The target was a peptidase inhibitor family I36 protein from Streptomyces.

Target sequence: MSMSTVLRKAGALAVAITAAITLGTSQAQATTAAGTVHGCPSGAFCIYPENAEWNNDVPSHIYWEGMYNLVDQYGHHYLLNNQTDGWVVDICRKYNGVDCPWYMVQGASWSLDLTEINSVVLRPRW

Starting nanobody, numbered sequentially along its chain: QVQLQESGGGLVQAGGSLRLSCAASGSIFYYDQMGWYRQAPGKQREFVAISNSEGAQYAGSVKGRFTISRDNAKNTVYLQMNSLEPEDTAVYYCNVQRKYEEYWGQGTQVTVSA

Predicted complex (target, then binder):
Amino acid sequence: MSMSTVLRKAGALAVAITAAITLGTSQAQATTAAGTVHGCPSGAFCIYPENAEWNNDVPSHIYWEGMYNLVDQYGHHYLLNNQTDGWVVDICRKYNGVDCPWYMVQGASWSLDLTEINSVVLRPRW
Amino acid sequence: QVQLQESGGGLVQAGGSLRLSCAASGSIFYYDQMGWYRQAPGKQREFVAISNSEGAQYAGSVKGRFTISRDNAKNTVYLQMNSLEPEDTAVYYCNVQRKYEEYWGQGTQVTVSA
Repeated sequence: MSMSTVLRKAGALAVAITAAITLGTSQAQATTAAGTVHGCPSGAFCIYPENAEWNNDVPSHIYWEGMYNLVDQYGHHYLLNNQTDGWVVDICRKYNGVDCPWYMVQGASWSLDLTEINSVVLRPRW
Repeated sequence: QVQLQESGGGLVQAGGSLRLSCAASGSIFYYDQMGWYRQAPGKQREFVAISNSEGAQYAGSVKGRFTISRDNAKNTVYLQMNSLEPEDTAVYYCNVQRKYEEYWGQGTQVTVSA
């Protein structure tokens, strides 16, 4: 007395799932809330050339977290804090992040005379 | 302690102008940054403008339309809002930023109708 196993394949359920690739929508991903602004990458602080406004969206300097001494930066420049996570930029009169009475919050732009500014510090807000 | 009192909010049609004021009571130090944030319904509070001893900082969405100014003798900051758009509708908060402290006003409603 053999138990015959009835193997029944369900009817052909061959559904080719075609991944519809929608082009042209990825530009609005959440990164555009903190995406590239005036050529300044998301997560960066940028300085633009003297008296050039946004310089056709080309920063002269792009900074990432840390302290940076400024060299040969005179006169008025556009500054953009395009950092994420609420990071700020201290604006310091002396080299090495010393004497920093001002700071730029995330998203701020500023036209500032850099002649007396000698360093910047990219840091968490507190 | 610093207390902040906003005024000048209201209803205005698109393209119109408003001027907000914020008077601070108590001591305001030379390096204190005075400014404005705003919060629309259902959104997070966002930076608008800051005035400090070296000038003014702006959010990209308001630059060229809004102007912040400061009267140090009166410990008062102003926000001149021109070319208002419905998207500028929000509660506007005055803020004083000191190195380790922040002070906030109660807010003033700005409503921009189409």

All structures and binding effects described here came from computational prediction rather than laboratory measurement.

## Trial 1: Positions 100 and 102

With Y100->W and E102->T in the nanobody's CDR3 loop, predicted binding deteriorated sharply, and no reliable complex emerged. Y100 had only grazed target W126, whereas E102 had formed a salt bridge with target R125. Losing that charge pair may have mattered, though neither replacement was tested alone. The starting design remained the current lead.

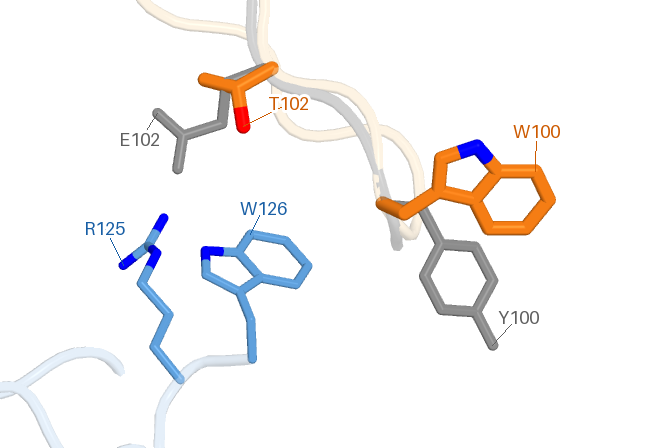
Y100->W and E102->T overlaid on the earlier pose near target R125 and W126, with old side chains gray, new ones orange and target residues blue. Dashes in these pictures mark polar contacts in a single prediction; the description keeps to bonds found in a majority of the models.

## Trial 2: Positions 99 and 100

The predicted affinity of the K99->L, Y100->I variant sank far below the current lead's. Both CDR3 residues had only brushed target W126, so lost contacts hardly explained why the aliphatic pair left no dependable binding pose.

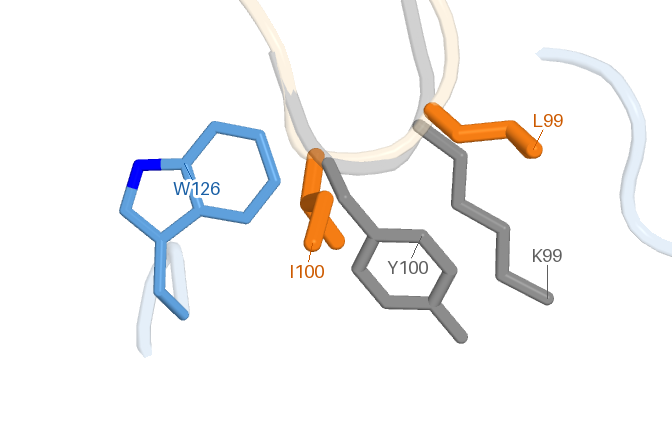
K99->L and Y100->I overlaid on the earlier pose beside target W126.

## Trial 3: Positions 99 and 100 again

Pairing K99->I with Y100->N brought a large predicted loss in binding. Marginal contacts with target W126 again gave way to an uncertain placement. Both trials at this pair removed a positive charge and an aromatic ring, perhaps affecting the loop's shape.

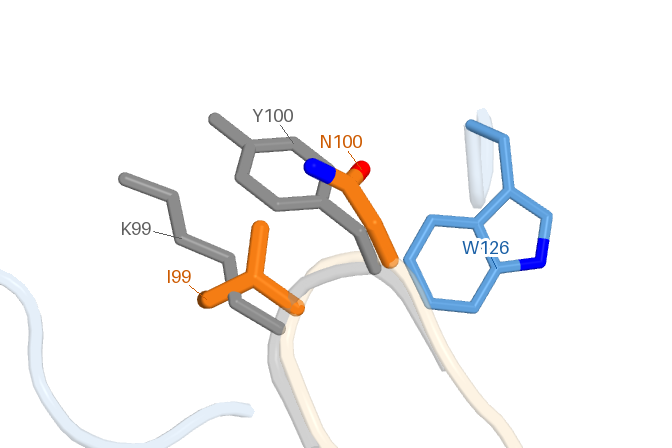
K99->I and Y100->N on the earlier pose, next to target W126.

## Trial 4: Positions 54 and 100

Versus the current lead, the E54->M, Y100->L variant was predicted to be much the weaker binder. E54 in CDR2 had rested against target W102 and W110, with Y100 at the interface's edge. Methionine usually suits aromatic neighbors, so the old contacts did not explain the lack of a convincing complex.

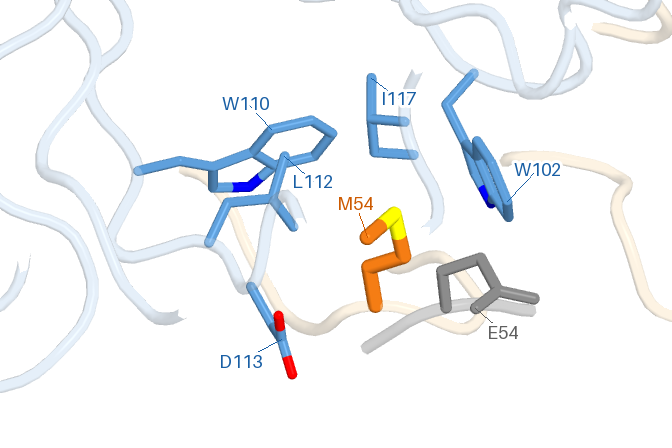
E54->M among target W102, W110 and L112.

## Trial 5: Positions 58 and 100

The Y58->Q, Y100->N variant, set against the current lead, was modelled as a weaker binder. In CDR2, Q58 kept the backbone-to-backbone hydrogen bond with target S109 but lost a second bond to that residue, while N100 made no lasting contact. Either replacement could have been responsible.

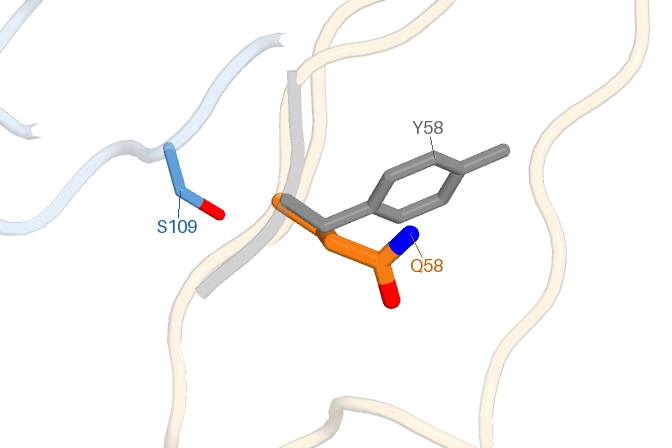
Y58->Q beside target S109.

## Trial 6: Positions 54 and 102

Binding was computed for E54->D with E102->I, which hurt it badly and left no trustworthy pose. Aspartate shortened the side chain that had met target W102 and W110 while keeping its charge, and isoleucine could not supply the salt bridge to target R125. Both were plausible costs.

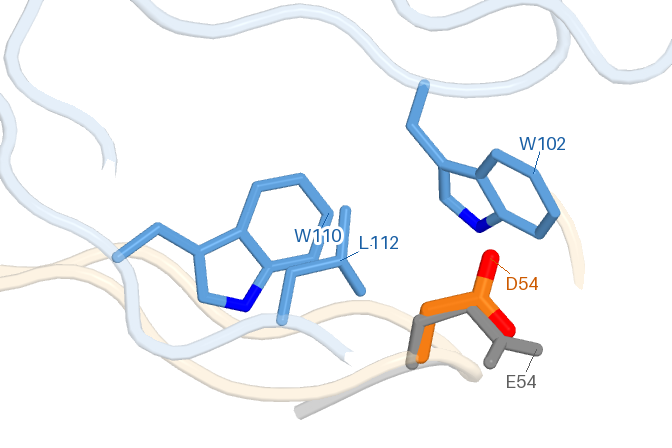
E54->D overlaid on the earlier pose near target W102, W110 and L112.

## Trial 7: Positions 57 and 58

For Q57->R with Y58->N in CDR2, predicted binding fell steeply, and the nanobody could not be placed reliably. Q57 had hydrogen-bonded to the backbone of target Y103 amid target M104, A108 and W110, while Y58 had paired with target S109. A long, charged arginine may have fitted poorly in that largely nonpolar setting.

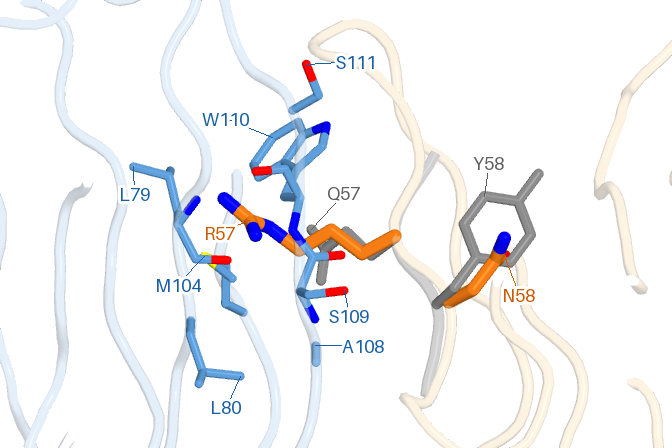
Q57->R and Y58->N on the earlier pose, with target M104, A108, S109 and W110.

## Trial 8: Positions 54 and 97

With E54->L in CDR2 and Q97->N in CDR3, predicted affinity rose above the current lead's. L54 kept the contacts with target W102 and W110 and added target L112, suggesting that this hydrophobic patch suited leucine better than a carboxylate. N97 retained a hydrogen bond to target Y103 and gained one to target R125, while binder Q33 settled against target Y103. Both replacements were carried forward, their individual contributions unresolved.

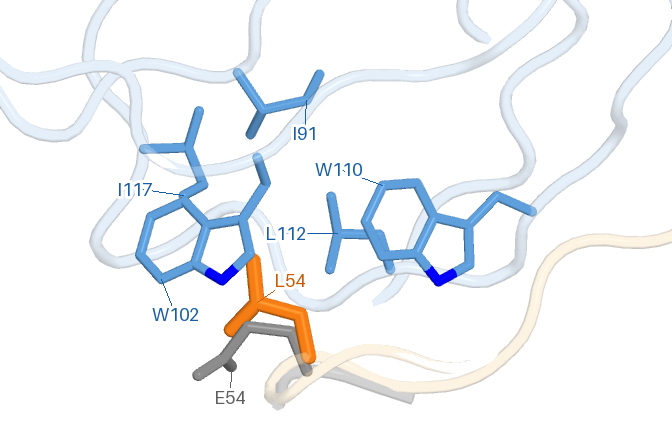
E54->L among target I91, W102, W110, L112 and I117.

## Trial 9: Positions 31 and 55

The computed consequence of Y31->W in CDR1 and G55->L in CDR2 was a large loss of binding, with no credible pose. Y31 had hydrogen-bonded to target R93 and lain against target P101 and W102, while G55 had skimmed target W110. The added bulk may have crowded the interface, or the loop may have needed glycine's flexibility.

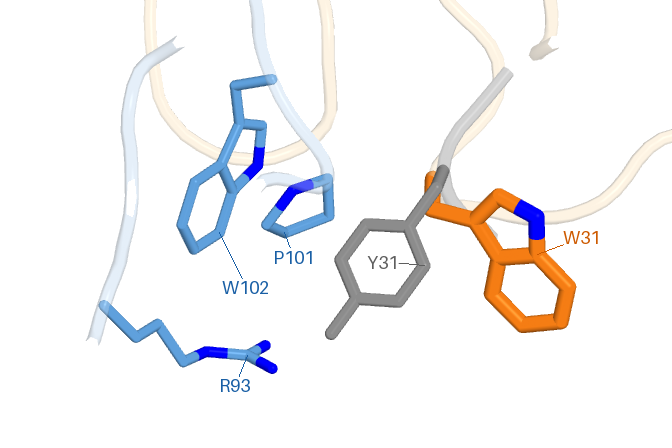
Y31->W overlaid on the earlier pose beside target R93, P101 and W102.

## Trial 10: Positions 53 and 57

Compared with the current lead, the S53->E, Q57->L variant was expected to bind far more weakly. The pose shifted, and E53 lacked serine's hydrogen bond to target W102. Q57 had bonded to the backbone of target Y103 and V105, which a leucine side chain cannot do; L57 instead lay against target W102, W110 and L112. These polar CDR2 contacts may have helped orient the nanobody.

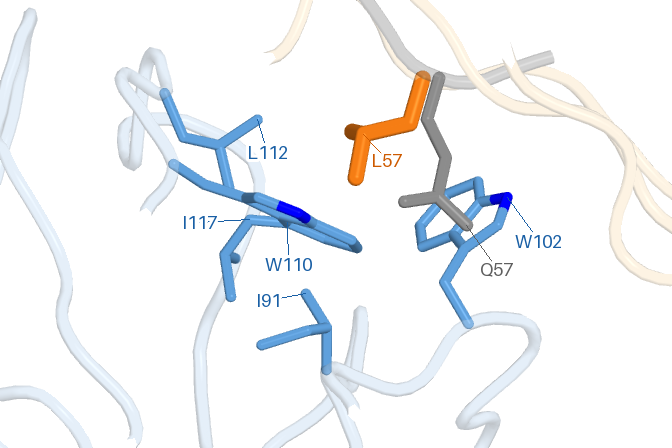
Q57->L near target W102, W110 and L112, with the old binder overlaid on the new pose.

## Trial 11: Positions 54 and 97 again

The L54->R, N97->Q variant was a much weaker predicted binder than the current lead, with no well-defined complex. N97 had bonded to target Y103 and R125, but glutamine had been accommodated there at the start. Suspicion therefore fell on arginine, which brought a bulky charge to target W102, W110 and L112.

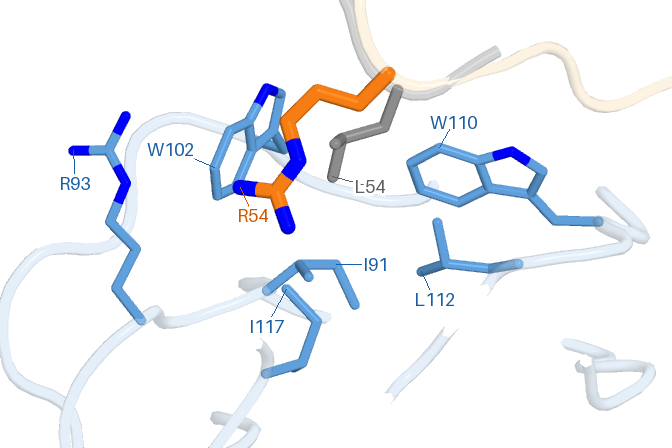
L54->R on the earlier pose, near target R93, W102, W110 and L112.

## Trial 12: Positions 31 and 97

Y31->W and N97->Y were evaluated together and severely hurt predicted binding, leaving the pose uncertain. Tryptophan removed the hydroxyl available to target R93, and tyrosine put a large ring where a small amide had bonded to target Y103 and R125. Crowding at either site was possible.

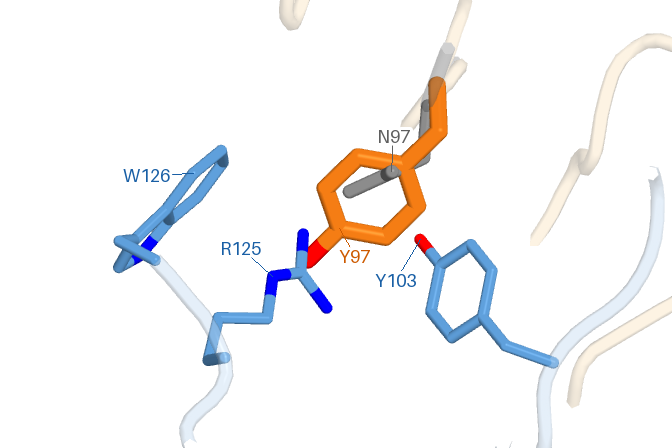
N97->Y overlaid on the earlier pose near target Y103, R125 and W126.

## Trial 13: Positions 31 and 58

For the Y31->F, Y58->W variant, predicted binding improved. F31 gave up the hydrogen bond to target R93 but stayed against target P101 and W102. W58 preserved the backbone pairing with target S109 and added packing against target Y78, S109 and W110, while binder K63 gained a hydrogen bond to target Y78. The broad indole ring offered a plausible explanation, though it was not tested alone. Both replacements entered the current lead.

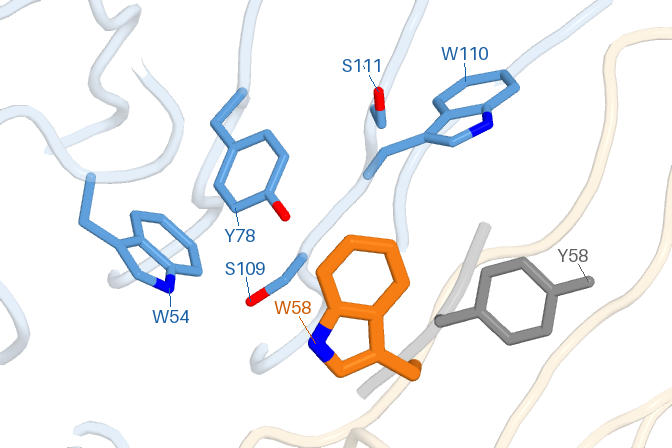
Y58->W with target W54, Y78, S109 and W110.

## Trial 14: Positions 56 and 97

The modelled affinity of the A56->T, N97->Q variant climbed above the current lead's. In CDR2, T56 only grazed target S109 and W110, as alanine had. Q97 still bonded to and lay against target Y103, but lost the bond to target R125. Binder Q57 gained a hydrogen bond to the backbone of target V105, while binder I50 and Y100 lost packing against target V105 and W126, respectively. These mixed changes did not clearly explain the gain. Both replacements were kept.

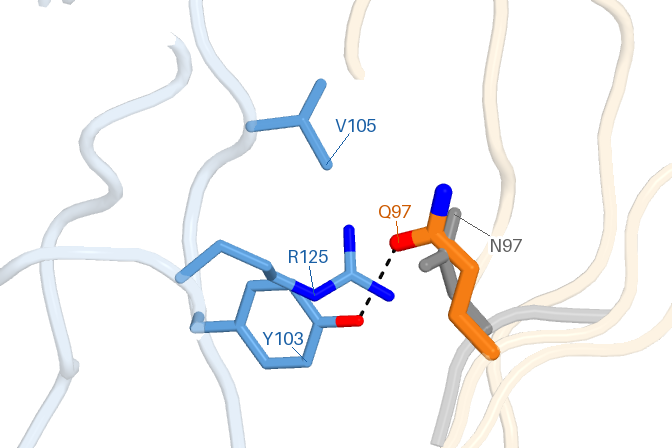
N97->Q beside target Y103, V105 and R125.

## Trial 15: Positions 53 and 100

Combining S53->N with Y100->W made essentially no difference to predicted binding. N53 preserved the hydrogen bond to target W102. W100 rested against target R123 and W126, where tyrosine had made little contact, and the backbone of binder E101 bonded to target R125. The extra contacts brought no evident net benefit, and the current lead stayed.

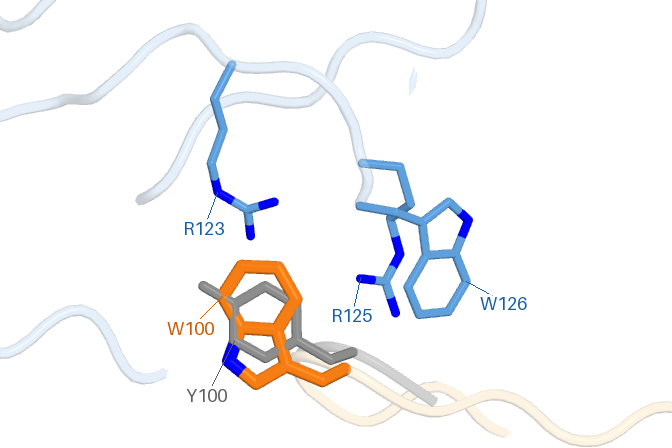
Y100->W near target R123, R125 and W126.

## Trial 16: Positions 31 and 57

Versus the current lead, the F31->I, Q57->I variant was predicted to be far weaker. I31 lost the ring's contacts with target P101 and W102. In an altered pose, I57 met target W102 and L112 instead of bonding to the target backbone. This echoed trial 10, again suggesting an orienting role for Q57.

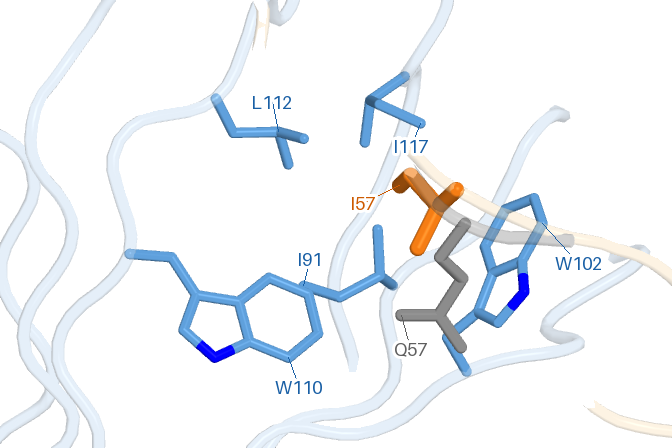
Q57->I near target W102, W110 and L112, with the old binder laid over the new pose.

## Trial 17: Positions 33 and 100

The Q33->R, Y100->N variant, set against the current lead, was a much poorer binder in the model, with no reliable placement. Q33 in CDR1 had both packed against target Y103 and bonded to its backbone, whereas Y100 had only brushed target R125 and W126. Since N100 had allowed a pose in trial 5, arginine seemed the likelier cause.

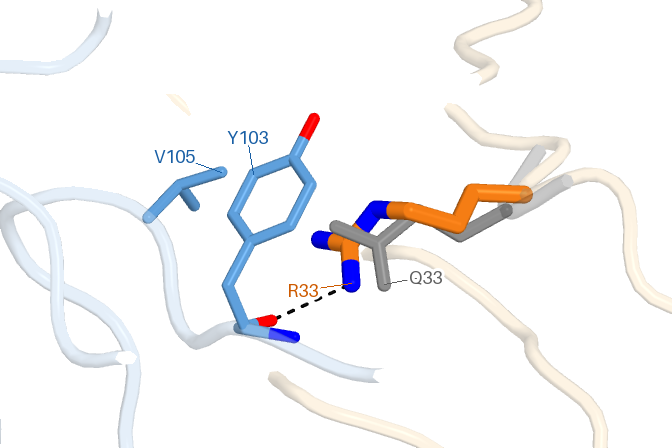
Q33->R beside target Y103 and V105.

## Trial 18: Positions 52 and 55

Binding was modelled for N52->L with G55->S, which weakened it greatly and yielded no dependable complex. N52 had sat against target W102 and W110, with G55 just reaching the latter. CDR2's shape may have relied on asparagine or glycine, both common in turns, but the contacts did not settle this.

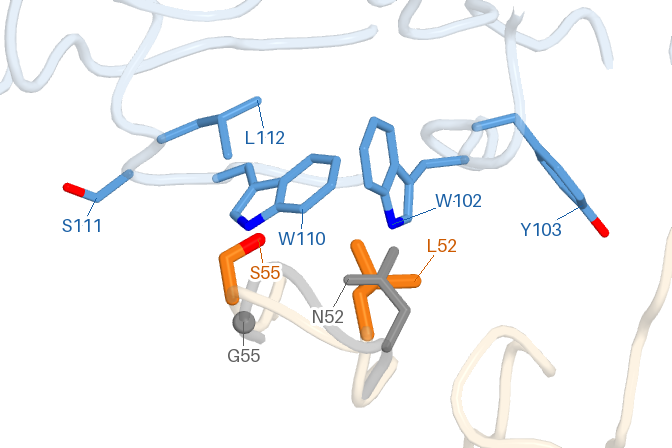
N52->L and G55->S overlaid on the earlier pose near target W102 and W110.

## What the target favored

The best design came from trial 14 and was predicted to bind far better than the start. It carried Y31->F, E54->L, A56->T and Y58->W, with position 97 back at glutamine.

Final sequence: QVQLQESGGGLVQAGGSLRLSCAASGSIFYFDQMGWYRQAPGKQREFVAISNSLGTQWAGSVKGRFTISRDNAKNTVYLQMNSLEPEDTAVYYCNVQRKYEEYWGQGTQVTVSA

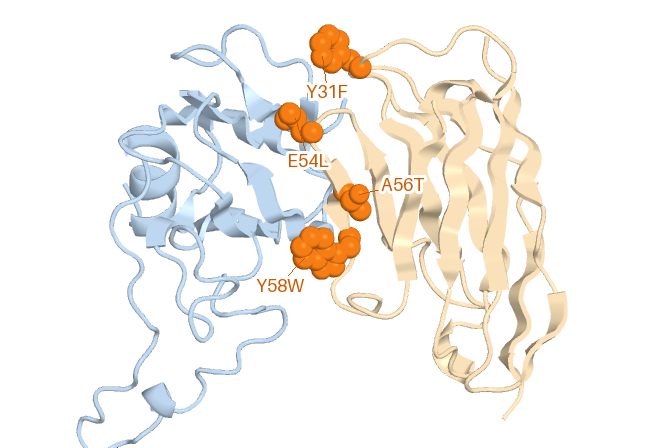
The final complex, with the target pale blue, the nanobody pale orange and side chains differing from the start as orange spheres.

The predictions favored hydrophobic side chains at selected binder positions: phenylalanine at 31 against target P101 and W102, leucine at 54 against target W102, W110 and L112, and tryptophan at 58 against target Y78 and W110, its backbone paired with target S109. The binder's framework F47 covered target V105 and A108.

Between these, they favored neutral polar residues: glutamines at 33, 57 and 97 bonding to target Y103, asparagine at 52 against the target's tryptophans, and a small hydrogen-bonding side chain at 53 for target W102. Extra packing at binder position 100 showed no clear benefit.

Because replacements came in pairs, the warnings were less certain. The predictions disfavored variants with arginine at 33, 54 or 57, aliphatic residues at 57, or tryptophan or isoleucine at 31, as well as those that replaced binder G55, K99 or E102.